The target is a STAS domain-containing protein from Mycobacteriaceae.

Target sequence: MTFRRPRTRRRHRDRARFVCRVEHSTTIVAVRGDIDGSNAYDLLQEARGRTVIRHAPLILDLTAVTFLGADGLRTLLAISRRHASTAPPWIVVPGRAASRLLQIGDTARQIPTAESVHEALTILFWDDLVNG

Starting nanobody, numbered sequentially along its chain: QVQLVESGGGLVQPGGSLRLSCAASGFILSDRVSSWVRQAPGEGFEWVSSIHEDGTIKDGDSAKGRFTTSRDDAKNTLYLQMSNLQPEDTGVYYCATLDRIGGWYSGISWGQGTQVTVSS

Predicted structure:
Amino acid sequence: MTFRRPRTRRRHRDRARFVCRVEHSTTIVAVRGDIDGSNAYDLLQEARGRTVIRHAPLILDLTAVTFLGADGLRTLLAISRRHASTAPPWIVVPGRAASRLLQIGDTARQIPTAESVHEALTILFWDDLVNG
Amino acid sequence: QVQLVESGGGLVQPGGSLRLSCAASGFILSDRVSSWVRQAPGEGFEWVSSIHEDGTIKDGDSAKGRFTTSRDDAKNTLYLQMSNLQPEDTGVYYCATLDRIGGWYSGISWGQGTQVTVSS
Repeated sequence: MTFRRPRTRRRHRDRARFVCRVEHSTTIVAVRGDIDGSNAYDLLQEARGRTVIRHAPLILDLTAVTFLGADGLRTLLAISRRHASTAPPWIVVPGRAASRLLQIGDTARQIPTAESVHEALTILFWDDLVNG
Repeated sequence: QVQLVESGGGLVQPGGSLRLSCAASGFILSDRVSSWVRQAPGEGFEWVSSIHEDGTIKDGDSAKGRFTTSRDDAKNTLYLQMSNLQPEDTGVYYCATLDRIGGWYSGISWGQGTQVTVSS
């Protein structure tokens, strides 16, 4: 007489997927699903692997993220700290879910954002024009 | 509230000159990279020029030799002095700025644009 568990399912953690592509010499890492304590480290490793190895600008596309928890925020802040002024530029496209958390949790304004991947690419293009 | 307002556009004959202005409010213009961007009818945006926070200017191909970008920090205003205008320069001219967060660029603010028409 054993029942399976209810709705507080861990399926959300298992459905975070990372897709990488390159546009205009910029690495775009798109994330779908939920980011919490079970997969926040994977997000950090994807960001590190693309940025550190390639030394190319990075866009973290979180527009398909349905939930970003406190561990996800800590990961974004850790990426910001490791990408000091000598690192390649980076931008987060947060989407609705991540925007809400960033408004509350990134009070020191350490995480650069754009409203869309197109805007992020435009910003990085202008950065390269003026600083490259 | 960040705001950019362009002015100075109008109708001019080929070979003529115009000075565009972009008045900024809600932020200090010299704290940001600022750019002039234009759009001809039915076409995409074309980068015209940029001025860095430190005053360094980078010009696009269309601006070299004919257009001069400047910034008046006391008036918090960006300028584009255009000379020897040709029909190909017709379009809407926008100013835009990049916000800066933690040493990174983050977000773009756009003005509403000012129309420049070069026609006989």

All structures and outcomes here are computed, and none has been checked by experiment.

## Step 1: Serine at 108

Q: What does I108S do in the binder's CDR3 loop?

A: It is expected to hurt badly, so the starting design remains the baseline. Ile108 lies against the target's Glu119, Thr122, Ile123 and Trp126, whereas the serine variant cannot be placed reliably. A small polar side chain probably covers too little of this helical surface.

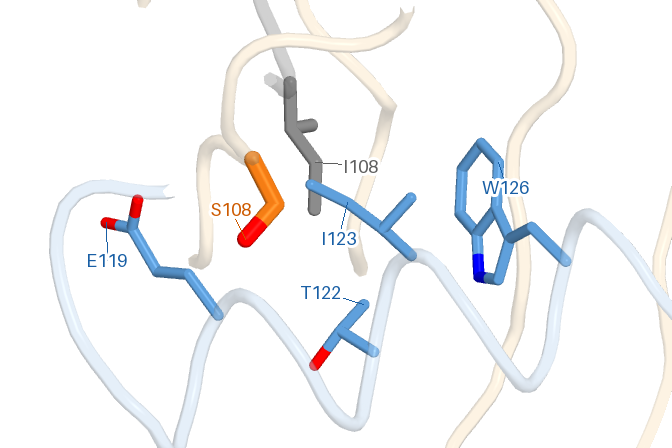
I108S, with the old side chain gray, the new one orange, and target residues Glu119, Thr122, Ile123 and Trp126 blue. Only one of the repeated predictions is pictured each time, with dashes for its possible hydrogen bonds; the text follows the consensus of the predictions, so the two can differ.

## Step 2: An isomer at 98

Q: How does L98I, also in CDR3, fare?

A: It ranks far lower and is dropped. Leu98 touches the target's Ile123 and Trp126, but with isoleucine the complex becomes uncertain. The two side chains match in size and are both hydrophobic, which suggests that exact shape matters.

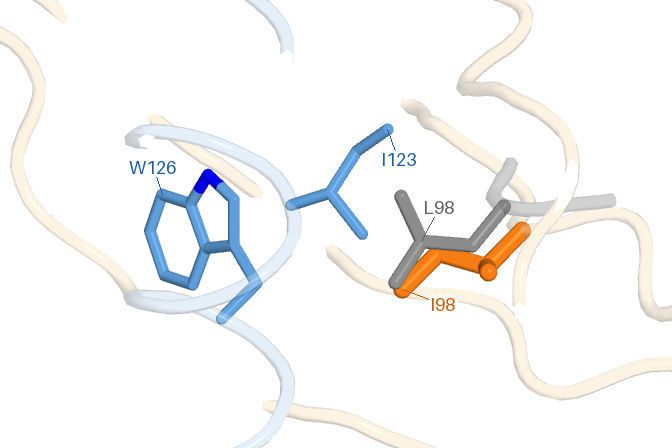
L98I beside target residues Ile123 and Trp126.

## Step 3: Serine and histidine in CDR3

Q: What comes of Y105S/I108H?

A: The predicted effect is strongly negative, and the baseline stands. Tyr105 contacts the target's Asp127 and hydrogen-bonds to its Asn131, while Ile108 covers the nearby helix. Removing the tyrosine ring or introducing a polar histidine could explain why no dependable complex emerges.

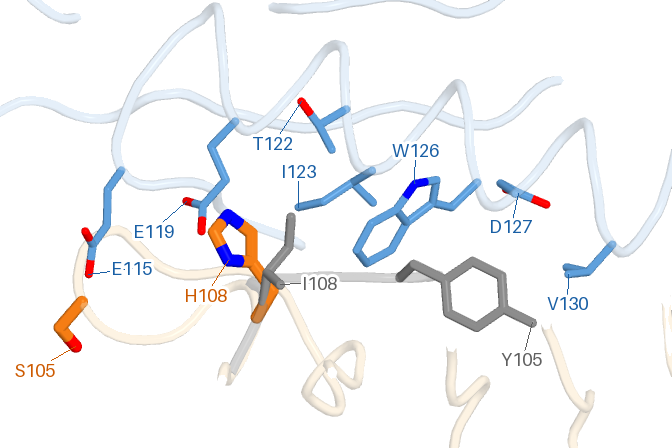
Y105S/I108H laid onto the baseline pose, near target residues Ile123, Trp126 and Asp127.

## Step 4: Along CDR3

Q: Where does D99G/I101L/S106L/G107M land?

A: It comes out far behind in the prediction and is discarded. In the baseline, Asp99 has no steady partner, Ile101 meets the target's Arg109 and Gln110, and Ser106 and Gly107 both hydrogen-bond to the backbone of its Thr113. The variant has no reliable placement. Bulk at 106 and 107 may disrupt that close pairing, though no change is isolated.

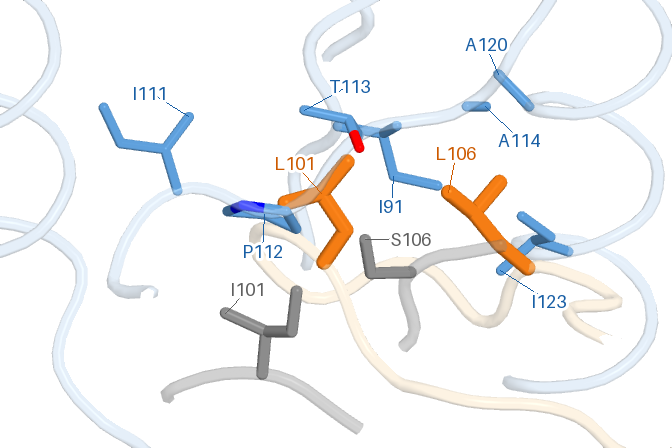
S106L and I101L overlaid on the baseline pose, with target residues including Ile111, Pro112 and Thr113.

## Step 5: Across the CDRs

Q: What happens with S35D/S50G/K58R/L98V?

A: This set is predicted to weaken binding greatly and is not kept. Ser35 in CDR1 and Leu98 both contact the target's Trp126, while Ser50 and Lys58 in CDR2 only graze its Val130. A charged aspartate beside the tryptophan could be costly, but with four changes and no trustworthy complex, the cause stays open.

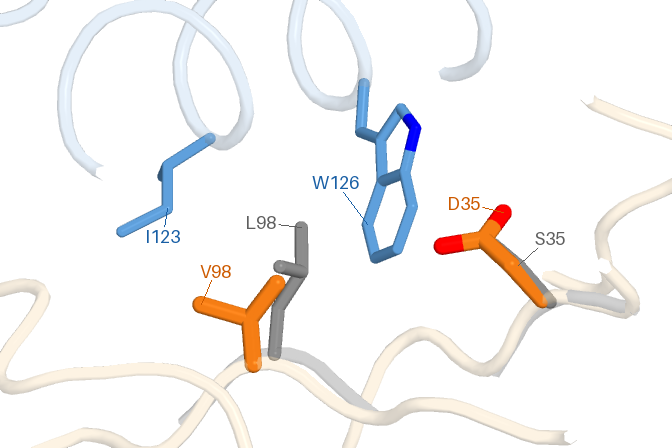
L98V and S35D laid onto the baseline pose beside target residues Ile123 and Trp126.

## Step 6: Glutamate at 99

Q: What is the effect of D99E in CDR3?

A: It is expected to help, and it becomes the baseline. Asp99 has no consistent target contact, whereas Glu99 forms a salt bridge with the target's Arg109. The extra methylene probably brings the negative charge within reach. Elsewhere, binder Ile101 adds contacts with the target's Ile111 and Pro112, and binder Lys58 gains a hydrogen bond to the backbone of target Val130.

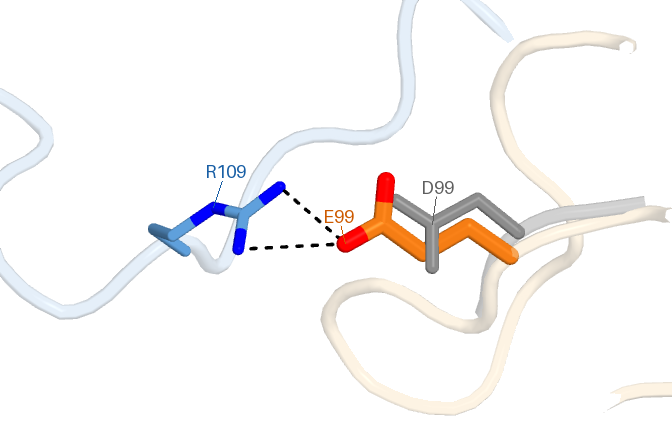
D99E and target residue Arg109.

## Step 7: CDR2 and CDR3 together

Q: How does S50P/A96I/I101L/W104Y compare?

A: It ranks far below the baseline, which stays in place. Trp104 spreads across the target's His83, Ala84, Pro88, Pro89, Trp90 and Pro112, and Ala96 sits against its Trp126. The variant's contacts are uncertain. Crowding at 96, proline strain at 50 or an altered fit at 101 or 104 might each contribute.

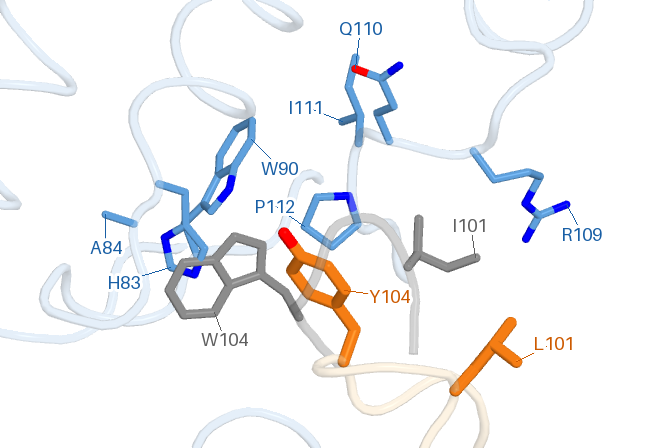
W104Y and I101L among target residues including His83, Trp90, Arg109 and Pro112.

## Step 8: A pair of valines

Q: What does L98V/I108V do?

A: The predicted effect is large and negative, so the pair is set aside. Both original residues touch the target's Ile123 and Trp126, and the variant finds no convincing arrangement. Shortening both at once may leave this hydrophobic patch poorly covered, though neither change can be judged alone.

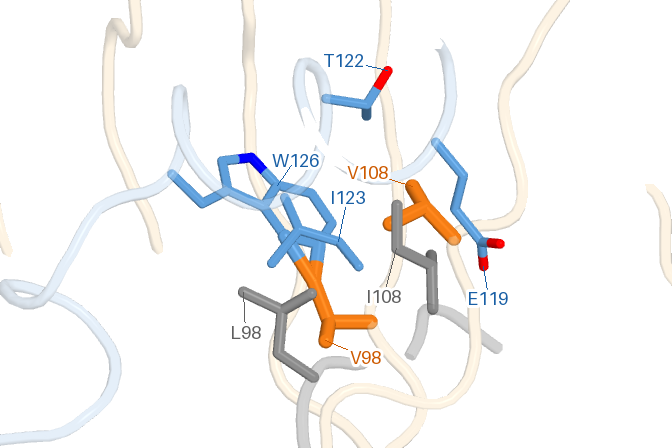
L98V/I108V with target residues Glu119, Thr122, Ile123 and Trp126.

## Step 9: A ring and an acid

Q: How does I101Y/G107D turn out?

A: It falls far behind in the prediction, and the baseline holds. Ile101 rests along the target loop from Arg109 to Pro112, and Gly107 pairs backbone to backbone with target Thr113. The variant cannot be positioned with certainty, perhaps because one or both larger side chains crowd that loop.

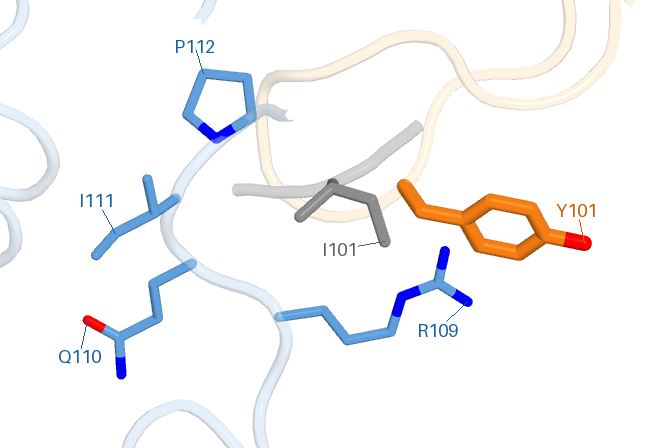
I101Y beside target residues Arg109 through Pro112.

## Step 10: Leucine and arginine

Q: What about I101L/G107R at the same positions?

A: This pair is expected to hurt severely and is dropped. Neither the loop contacts of Ile101 nor the backbone bond of Gly107 can be traced reliably in the variant. Glycine's compactness and flexibility may be what permits the pairing, but position 101 changes too.

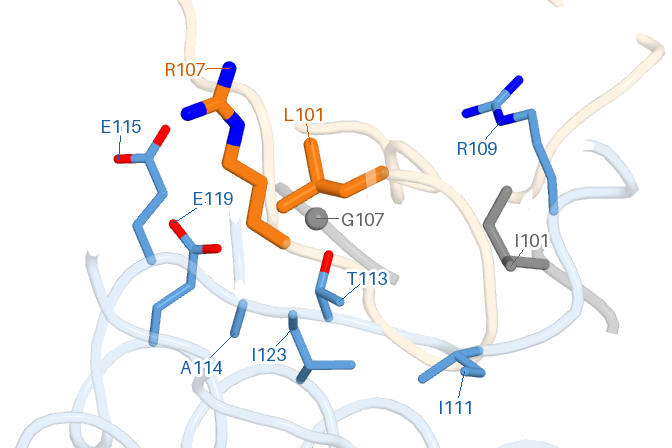
I101L/G107R overlaid on the baseline pose, near target residues Arg109, Ile111, Thr113 and Glu115.

## Step 11: An isomer at 108

Q: Does I108L make a difference?

A: It is predicted to weaken binding sharply, so isoleucine stays. Ile108 fits against the target helix from Glu119 to Trp126, while leucine yields no well-defined complex. Hydrophobicity alone seems insufficient here, and the position of the branch probably matters.

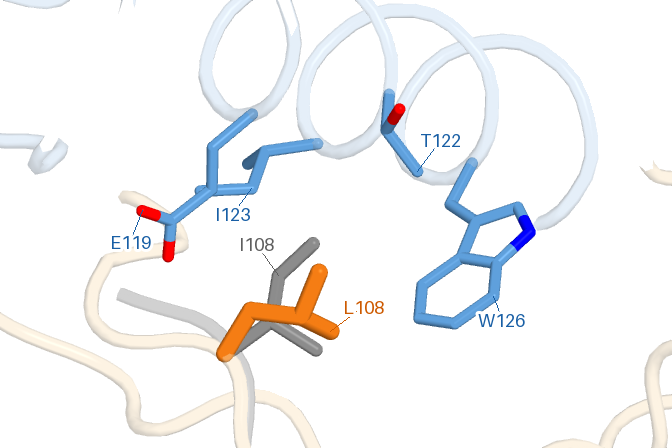
I108L with target residues Glu119, Thr122, Ile123 and Trp126.

## Step 12: Four CDR3 positions

Q: Where does I101R/G102N/G107W/I108L rank?

A: It ranks far lower, leaving the baseline unchanged. The original residues meet the target's Arg109 to Thr113 loop and its helix, with Gly102 making only glancing contact. Their replacements cannot be placed dependably. I108L is damaging alone and may be enough to explain the result.

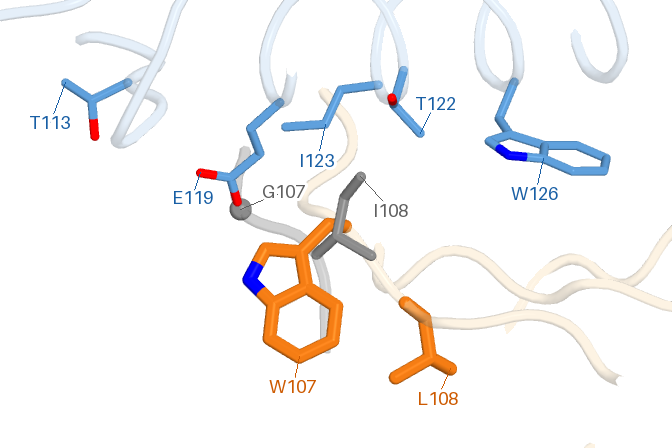
I108L and G107W near target residues Thr113, Glu119, Ile123 and Trp126.

## Step 13: Asparagine at 106

Q: What follows from S106N?

A: Its predicted effect is heavily negative, and serine is retained. Ser106 nestles against the target's Pro112 and hydrogen-bonds to the backbone of its Thr113. Asparagine can also form hydrogen bonds, but the variant's placement is unresolved. Its longer amide may not fit where a short hydroxyl does.

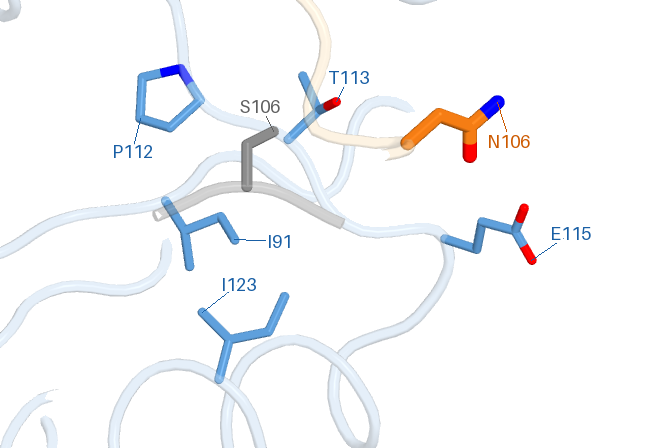
S106N laid onto the baseline pose, with target residues including Ile91, Pro112 and Thr113.

## Step 14: Valine and phenylalanine

Q: How does I101V/Y105F fare?

A: It comes out ahead in the prediction, and both changes join the baseline. Val101 keeps isoleucine's contacts from target Arg109 to Pro112. Phe105 gives up tyrosine's hydrogen bond to target Asn131, but still touches Asp127 and adds Val130, a nonpolar neighbor that may suit a ring without a hydroxyl.

Elsewhere, binder Ser35 gains a hydrogen bond to target Trp126, and framework Trp47 replaces binder Val33 against target Val130. Binder Lys58 shifts its hydrogen bond to the backbone of target Gly132. Neither change can take sole credit.

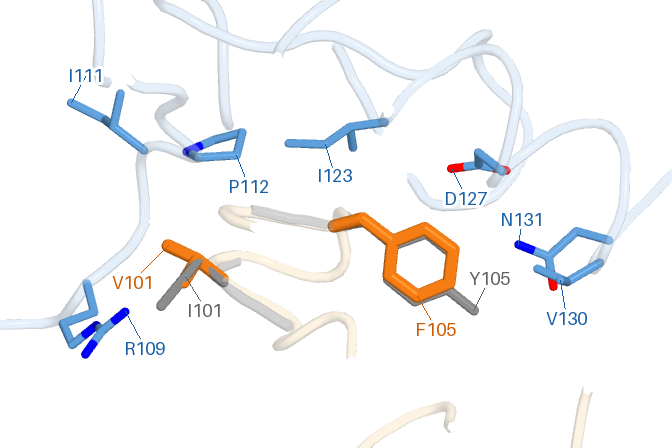
I101V/Y105F with target residues including Arg109, Pro112, Asp127, Val130 and Asn131.

## Step 15: Changes in each CDR

Q: What happens with S35G/H52S/L98V/W104Q?

A: The set is predicted to strengthen binding and becomes the baseline. Gln104 loses tryptophan's contacts with the target's His83 and Pro88, keeps Pro89, Trp90 and Pro112, and adds a hydrogen bond to the Trp90 backbone. Val98 retains target Trp126 but loses Ile123. Gly35 and Ser52 give up their predecessors' hydrogen bonds and merely brush target Trp126 and Val130, respectively.

The surroundings adjust. Target Trp126 gains a contact with binder Val33 and a hydrogen bond with Ser50, while losing Val37. Binder Trp47 trades target Val130 for Phe125, and binder Lys58 loses its bond to target Gly132. Smaller side chains may let the surfaces settle differently, but the individual contributions are unknown.

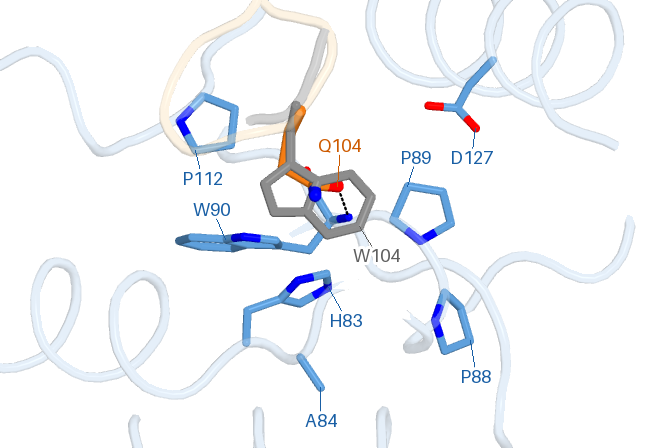
W104Q among target residues including His83, Pro89, Trp90 and Pro112.

## The resulting design

The best design carries S35G/H52S/L98V/D99E/I101V/W104Q/Y105F. It ranks far higher than the start, and its interface is predicted with confidence.

Final sequence: QVQLVESGGGLVQPGGSLRLSCAASGFILSDRVSGWVRQAPGEGFEWVSSISEDGTIKDGDSAKGRFTTSRDDAKNTLYLQMSNLQPEDTGVYYCATVERVGGQFSGISWGQGTQVTVSS

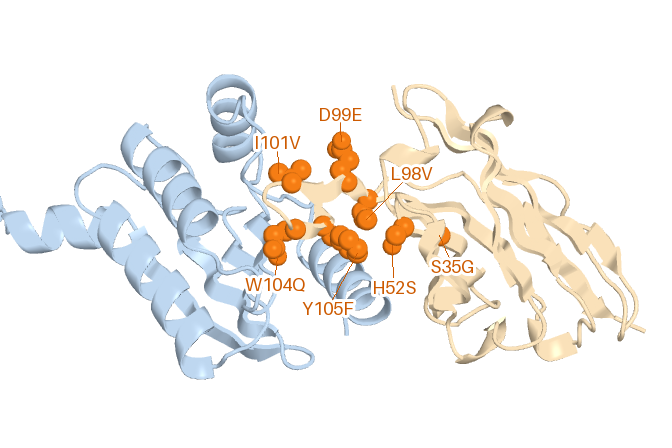
The whole final complex, with the target pale blue, the binder pale orange and side chains that differ from the start as orange spheres.

## What this target wants

The predictions favor a mostly hydrophobic cradle around the target's Trp126, built from binder Val33, Trp47, Ala96, Val98, Phe105 and Ile108, with a hydrogen bond from Ser50. Shape appears critical: keep isoleucine at 108 and avoid it at 98. Valine at 98 appears in both higher- and lower-ranking combinations, so judge it in context.

Along the target's Arg109 to Thr113 loop, they favor glutamate at 99 to reach the arginine, a compact hydrophobic residue at 101, and Ser106 and Gly107 to bond with the backbone. Glutamine at 104 offers another hydrogen bond, to the backbone of target Trp90, though its support comes only from a combined change.

The clearest changes to avoid are I108S, I108L, L98I and S106N, each predicted to weaken binding greatly on its own. Every variant replacing Gly107 also ranks far lower, always alongside other changes, so the predictions favor leaving that glycine in place.